# Nanobody designs against a tail assembly chaperone protein

Target, tail assembly chaperone protein: MLKTIKIDGKAVDFKITASFPIRFENQFNYDILQALLPTVAEVFEGVQNATTKEDEVTAVLNNLMSLKLTDIQKLVWVFAQTADKDIPEIVDWYDSFEEFPMFDVLKELVPCVISSLITKKKLQTITKKKES

Starting nanobody, numbered sequentially along the chain: QVQLVESGGGLVQPGGSLRLSCAASGFIDGVYIMGWYRQAPGKQRELVARFLSELFTYYADSVKGRFTISGDNAKNTVYLQMNSLKPEDTAVYYCNAQKLLAPDDDPDWIYWGQGTQVTVSS

Folding the sequences together gives this model.
């Protein structure tokens, strides 16, 4: 899934593929799904009582903060690198922006990430089916 | 554009079981959380269970351990298996679909089914 977001007056491309956990692990040497799946569960529980779209956004963002900010930054960069292999290394890439509107970016990317995780074909290798 | 059609309601004795079905059609862009709500006479509509996937389910405390929500992607259907039914479970049960993080002006952000009656009485 390809998303284009205007950041700092520039069009920045992000690509979320089923391989994103592997790409993350290859780059940063740990399994982001260990943190990400419980966070999705917390987001899902947090939106149960939302009656407005605004309350839903607040619930989603509040529950995303259970992740470390650096884990969020790494994941967002992985999506940007998946769309464009020529972007700089993560620190230099973020420093290339005067303002990086992380909350606006996350509003666009969170549904795409969740969609990638809940598709049966993509999730079957991640689920612990042997335990059930 | 999304249409939700419930079925499976009826009359049952206390301790009995029912299985509700909700067939969904017409999903367009986005992630939808499916759910069941219920409304007893003279009461407010209340959340019963929600389903995002087999990994992400939610139950109201009053139904935990008795009700199970599940989905069948091949049929675009969610189910509510209701076991150990009590008179207090008597209500109209509504299927619901809610789009996660829908844009402010999205007219497709929430859908409701017509409701199906569940009556638990001796």
């Amino acid at each position: 899934m390809l998303k284009t977001i205007k950041i700092d007056g520039k069009a920045v491309d992000f690509k979320i593929t089923a391989s994103f956990p592997i790409r993350f692990e290859n780059q940063f040497n740990y399994d982001i799904l260990q943190a990400l799946l419980p966070t999705v569960a917390e987001v899902f529980e947090g939106v149960q009582n939302a009656t407005t779209k605004e309350d839903e956004v607040t619930a989603v963002l509040n529950n995303l903060m259970s992740l470390k900010l650096t884990d969020i930054q790494k994941l967002v960069w992985v999506f940007a690198q998946t769309a464009d292999k020529d972007i700089p290394e993560i620190v230099d890439w973020y420093d290339s922006f005067e303002e990086f509107p992380m909350f606006d970016v996350l509003k666009e990317l969170v549904p795409c990430v969740i969609s990638s995780l809940i598709t049966k074909k993509k999730l079957q290798t991640i689920t612990k089916k042997k335990e059930s | 554009q999304v249409q939700l059609v419930e079925s499976g309601g009826g009359l049952v004795q206390p301790g009995g079981s029912l299985r509700l079905s909700c067939a969904a059609s017409g999903f367009i862009d986005g992630v939808y959380i499916m759910g069941w709500y219920r409304q007893a006479p003279g009461k407010q509509r209340e959340l019963v269970a929600r389903f995002l996937s087999e990994l992400f389910t939610y139950y109201a405390d009053s139904v935990k351990g008795r009700f199970t929500i599940s989905g069948d992607n091949a049929k675009n259907t969610v189910y509510l298996q209701m076991n150990s039914l009590k008179p207090e479970d008597t209500a109209v049960y509504y299927c619901n679909a809610q789009k996660l993080l829908a844009p402010d002006d999205d007219p497709d952000w929430i859908y409701w089914g017509q409701g199906t009656q569940v009556t638990v009485s001796s």

All structures and effects described here are model predictions, and none has been tested experimentally.

## Design 1: P103G

The P103G mutant, edited in CDR3, was predicted to bind about as well as the starting template. Pro103 had hydrogen-bonded to target Lys53 through its backbone, and glycine did the same. The proline ring therefore seemed unnecessary for this contact. The template stayed as it was.

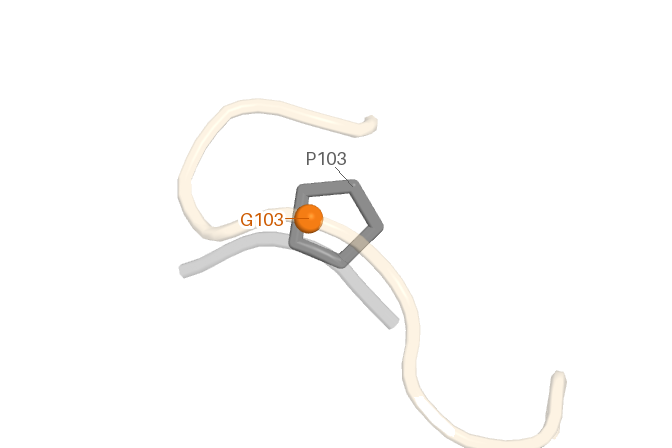
P103G, with no target residue near enough to draw; close-ups show the old side chain in gray, the new in orange and target residues in blue. Here and below, any dashes link polar atoms that lie close in one sampled model; the discussion ignores those that don't recur across predictions.

## Design 2: S53I

Of the template and the CDR2 variant S53I, the better predicted binder was the template. Ser53 had rested against target Ile118, whereas the variant could not be placed reliably on the target. Despite the hydrophobic neighbor, a larger, branched side chain may not have fitted. Serine was retained.

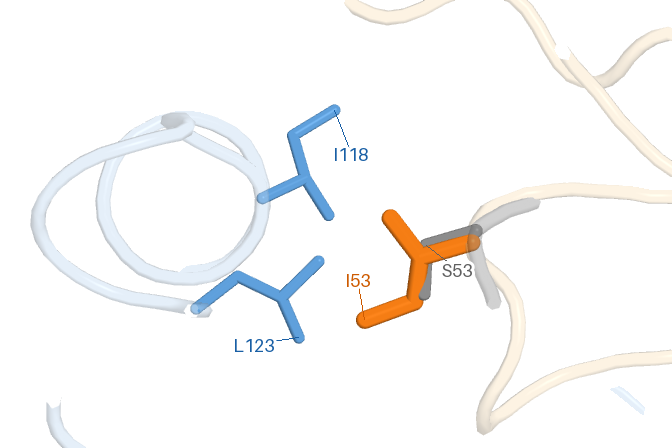
S53I beside target Ile118 and Leu123.

## Design 3: Y58L

For Y58L, in CDR2, the prediction was tighter binding. Tyr58 had lain against target Phe44 and Gln48, and leucine kept the Phe44 contact. Elsewhere in the nanobody, Arg50 lost its hydrogen bond to target Gln48, Gln98 gained one to target Glu56, and Trp109 picked up contacts with target Thr51 and Thr52. The smaller side chain may have let CDR3 settle more favorably. This design became the template.

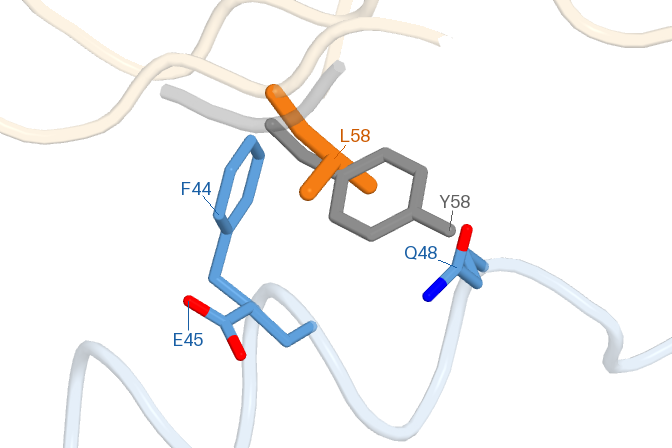
Y58L with target Phe44, Glu45 and Gln48.

## Design 4: R50L

The R50L mutant, edited in CDR2, was expected to bind far more weakly than the template. Arg50 had packed against target Phe44 and Gln48, and with leucine no dependable binding mode emerged. Leucine lacks arginine's reach and charged tip, either of which may have mattered at this partly polar site. The edit was dropped.

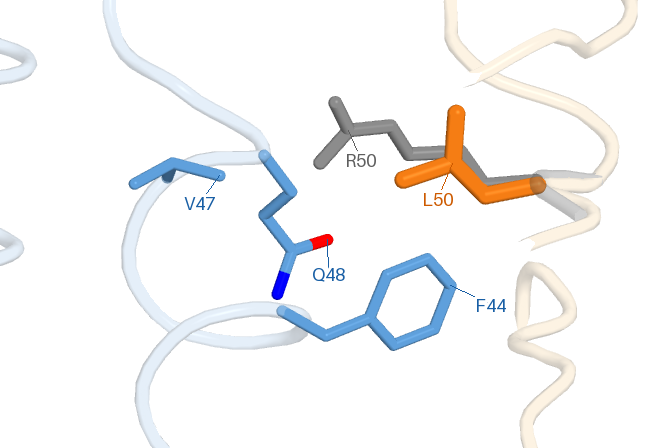
R50L overlaid on the earlier design's pose, near target Phe44, Val47 and Gln48.

## Design 5: L101F

Between the template and the CDR3 variant L101F, the predictions strongly favored the template. Leu101 had sat among target Val57, Val60, Lys107, Val110 and Pro111, with its backbone hydrogen-bonded to target Glu56. The variant's placement was uncertain. Phenylalanine is also hydrophobic, so its bulk or flat shape was the likelier problem. Leucine stayed.

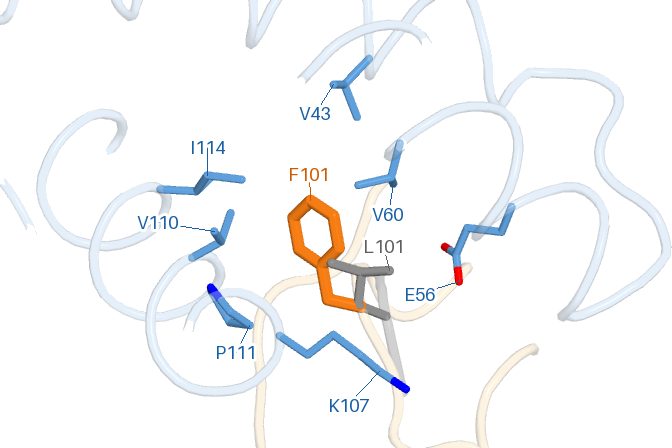
L101F among target Glu56, Val60, Lys107, Val110 and Pro111.

## Design 6: D104F

With D104F, in CDR3, the computed result was much weaker binding. The nanobody's Asp104 had formed a backbone hydrogen bond to target Lys53, and the variant had no convincing bound structure. A backbone contact alone did not explain the loss, though the acidic side chain may have supported the loop's shape or suited the nearby target lysines. The edit was not kept.

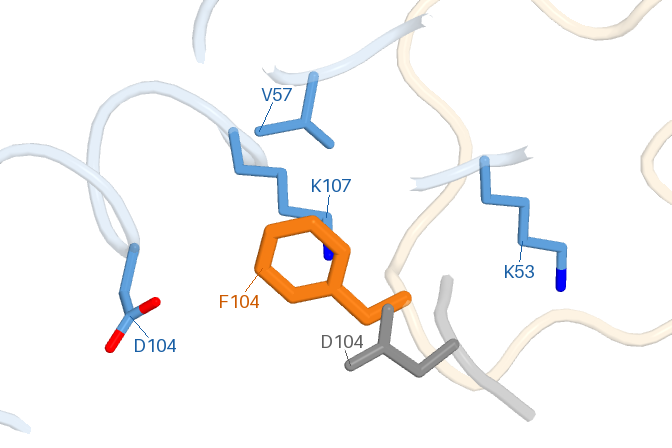
Nanobody edit D104F overlaid on the earlier design's pose, near target Lys53, Val57 and Lys107.

## Design 7: L101S

The L101S mutant was predicted to bind much less tightly than the template. Leucine's contacts with target Val57, Val60, Lys107, Val110 and Pro111 gave way to an unreliable model of the complex. Small, polar serine probably left this largely hydrophobic pocket unfilled. Together with L101F, this suggested a need for a nonpolar side chain of about leucine's size. The template was unchanged.

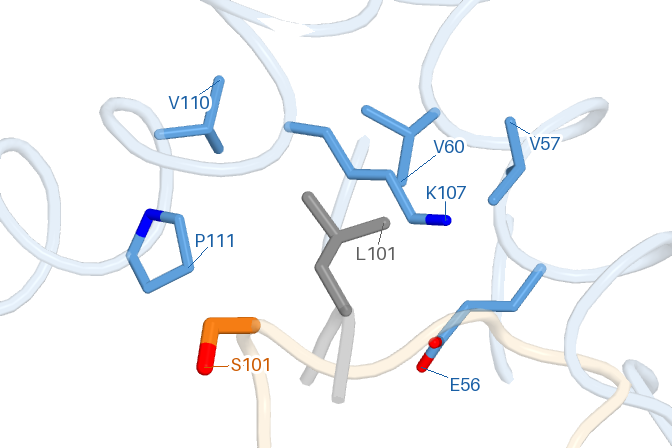
L101S overlaid on the earlier design's pose, among target Val57, Val60, Val110 and Pro111.

## Design 8: R50Y

Of the template and the R50Y variant, the template was by far the better predicted binder. Where Arg50 had lain along target Phe44 and Gln48, tyrosine yielded no well-defined arrangement. An aromatic ring might pair with Phe44 in principle, but like leucine it apparently could not replace a long, flexible, charged side chain. Arginine remained.

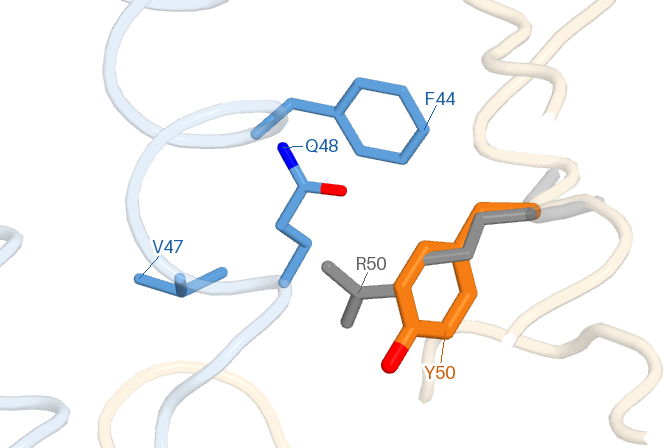
R50Y overlaid on the earlier design's pose, beside target Phe44, Val47 and Gln48.

## Design 9: Q98R

For Q98R, in CDR3, the prediction was a large gain in binding. Gln98 had hydrogen-bonded to target Glu56. Arginine formed a salt bridge with that residue and also hydrogen-bonded to the backbone of target Ala50. Its positive charge and longer reach probably explained the gain, tying a target helix and a neighboring loop to the same side chain. The new template carried Y58L+Q98R.

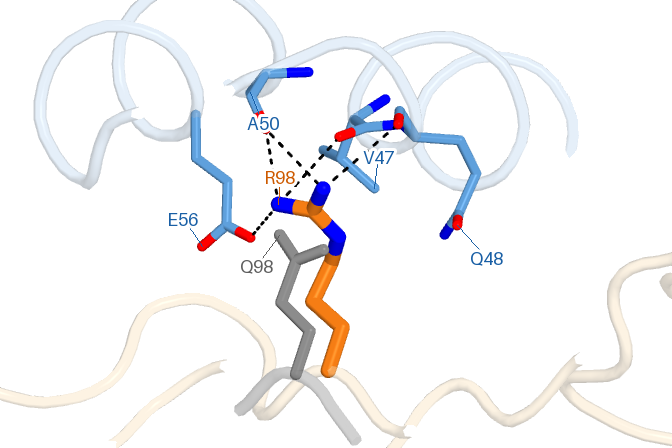
Q98R with target Ala50 and Glu56.

## Design 10: F56V

The F56V mutant, edited in CDR2, was expected to bind far less well than the template. Phe56 had covered a hydrophobic patch made of target Val40, Ala41, Phe44 and Ile118. With valine, the nanobody's position on the target became uncertain. Valine is nonpolar but was probably too short to span the patch, and the edit was discarded.

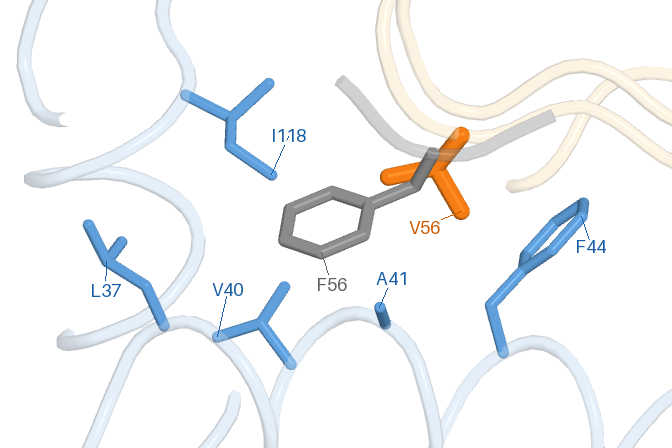
F56V facing target Val40, Ala41, Phe44 and Ile118.

## Design 11: R50W

Between the template and the R50W variant, predicted binding was much better for the template. Tryptophan kept arginine's contacts with target Phe44 and Gln48 and added target Val47, while nanobody Leu100 came to rest against target Glu56. These extra contacts did not account for the decline. All the replacements tried here lacked arginine's charge and slender, flexible shape, so either could have been important. Arg50 was kept.

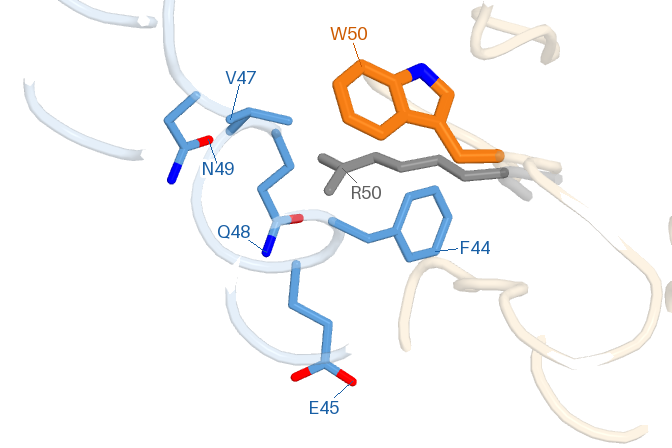
R50W against target Phe44, Val47 and Gln48.

## Design 12: F56D

With F56D, the modelled result was a steep drop in binding. Phenylalanine's packing against target Val40, Ala41, Phe44 and Ile118 was replaced by no trustworthy bound structure. Aspartate is short, like valine, and would also bring a charge to an oily surface. Both edits pointed to a need for a large hydrophobic side chain, and Phe56 stayed.

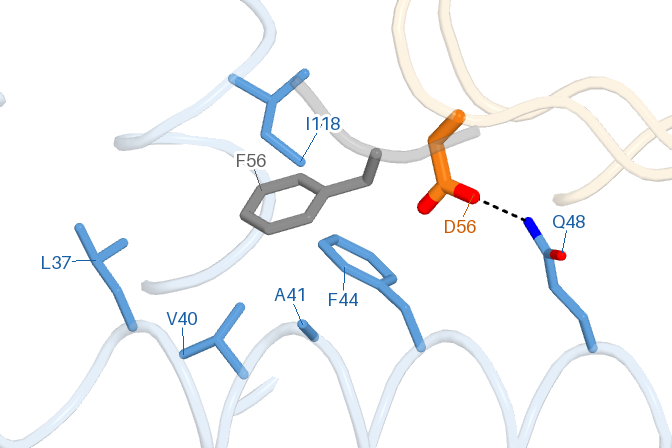
F56D near target Val40, Ala41, Phe44 and Ile118.

## Design 13: L101F

The L101F mutant, now made on the Y58L+Q98R background, was predicted to bind far more weakly than the template. This time phenylalanine was placed in the pocket. It kept the backbone hydrogen bond to target Glu56 and leucine's contacts with target Val57, Val60, Lys107, Val110 and Pro111, and it also pressed against Glu56. No lost contact explained the result, though the ring may have crowded the site. The edit was not adopted.

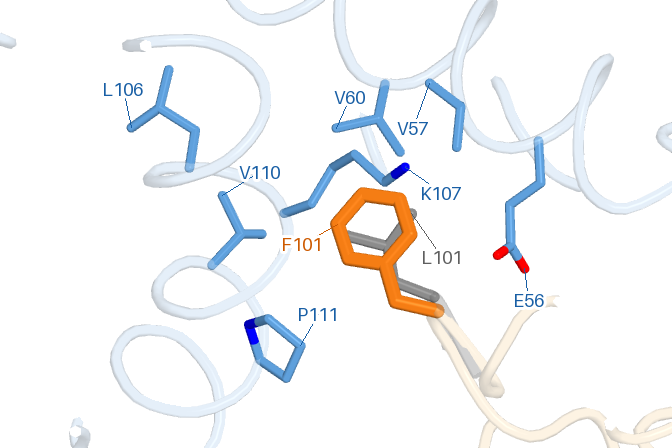
L101F surrounded by target Glu56, Val57, Val60, Lys107, Val110 and Pro111.

## Design 14: D106E

Of the template and the CDR3 variant D106E, the better predicted binder was the variant. Asp106 and Glu106 both hydrogen-bonded to target Lys53 through the backbone, so the contacts left the gain unexplained. The longer side chain may have positioned its negative charge better or eased the loop's conformation. The template became Y58L+Q98R+D106E.

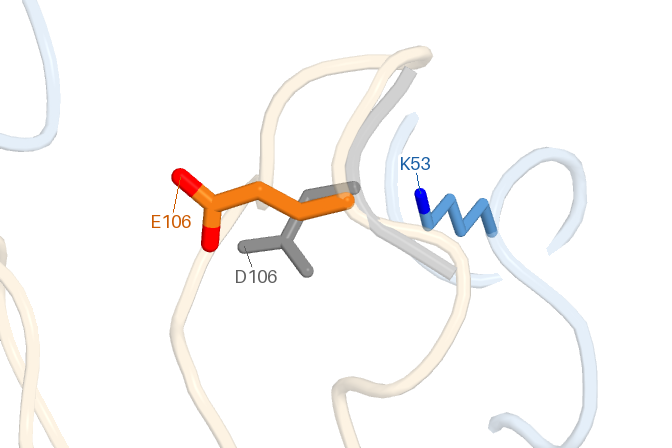
D106E next to target Lys53.

## Design 15: V31T

For V31T, in CDR1, the prediction was weaker binding. Val31 had nestled against target Pro111, Ile114 and Ser115. Threonine, similar in shape but with a hydroxyl in place of a methyl group, exchanged that packing for a hydrogen bond to the backbone of Pro111. The bond apparently did not repay the lost nonpolar contact, and valine was retained.

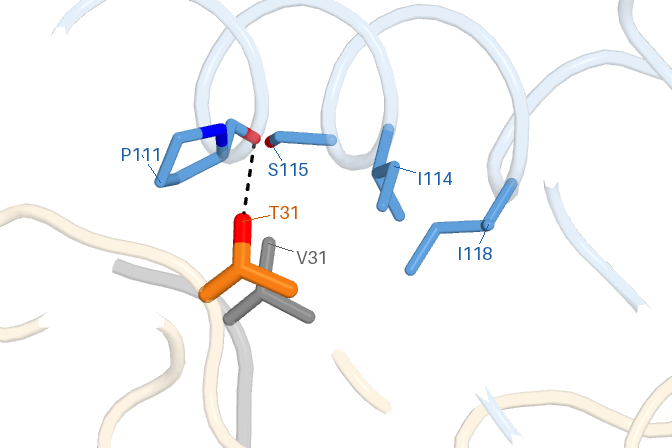
V31T beside target Pro111, Ile114 and Ser115.

## Design 16: T57Q

The T57Q mutant, edited in CDR2, was expected to bind much as the template did. Thr57 had only grazed target Phe44, and glutamine came no closer to a real contact. The position seemed to contribute little to the interface, and the edit was not carried forward.

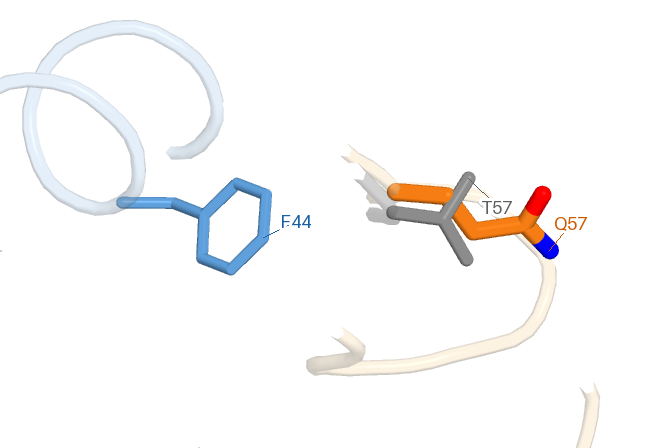
T57Q near target Phe44.

## Y58L+Q98R+D106E

The best design overall was Y58L+Q98R+D106E. It was predicted to bind far better than the starting nanobody, and its interface was modelled with confidence.

Its sequence: QVQLVESGGGLVQPGGSLRLSCAASGFIDGVYIMGWYRQAPGKQRELVARFLSELFTLYADSVKGRFTISGDNAKNTVYLQMNSLKPEDTAVYYCNARKLLAPDDEPDWIYWGQGTQVTVSS

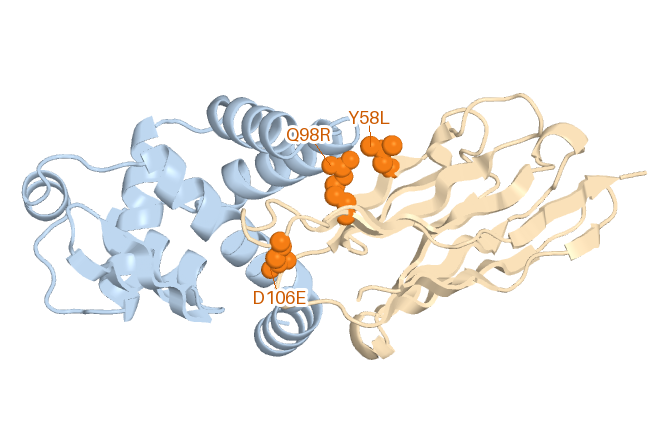
The whole Y58L+Q98R+D106E complex, with the target in pale blue, the nanobody in pale orange and the side chains that differ from the start as orange spheres.

## What the target wants from a binder

The predictions favored well-fitted hydrophobic side chains in two areas. Around target Phe44 and Ile118, the nanobody did best with a large aromatic at position 56, leucine rather than tyrosine at 58, arginine at 50 and small serine at 53. Ile33 and Leu52 also packed there but were never varied. In the pocket formed by target Val57, Val60, Val110 and Pro111, leucine was preferred at position 101, while nonpolar Val31 suited the nearby Pro111, Ile114 and Ser115.

On the polar side, the predictions favored arginine at 98, pairing with target Glu56 and the Ala50 backbone. Near target Lys53, which CDR3 held through its backbone, they preferred aspartate to phenylalanine at 104 and glutamate to aspartate at 106. Trp109, also unvaried, covered target Thr51, Thr52, Lys53 and Glu56. Positions 57 and 103 tolerated the single edit tried at each.

The predictions argued against shrinking Phe56, making Leu101 aromatic or small and polar, replacing Arg50 with leucine or an aromatic, putting a bulky hydrophobic side chain at 53 or 104, and trading Val31's packing for a hydrogen bond. Added contacts alone did not mean better predicted binding.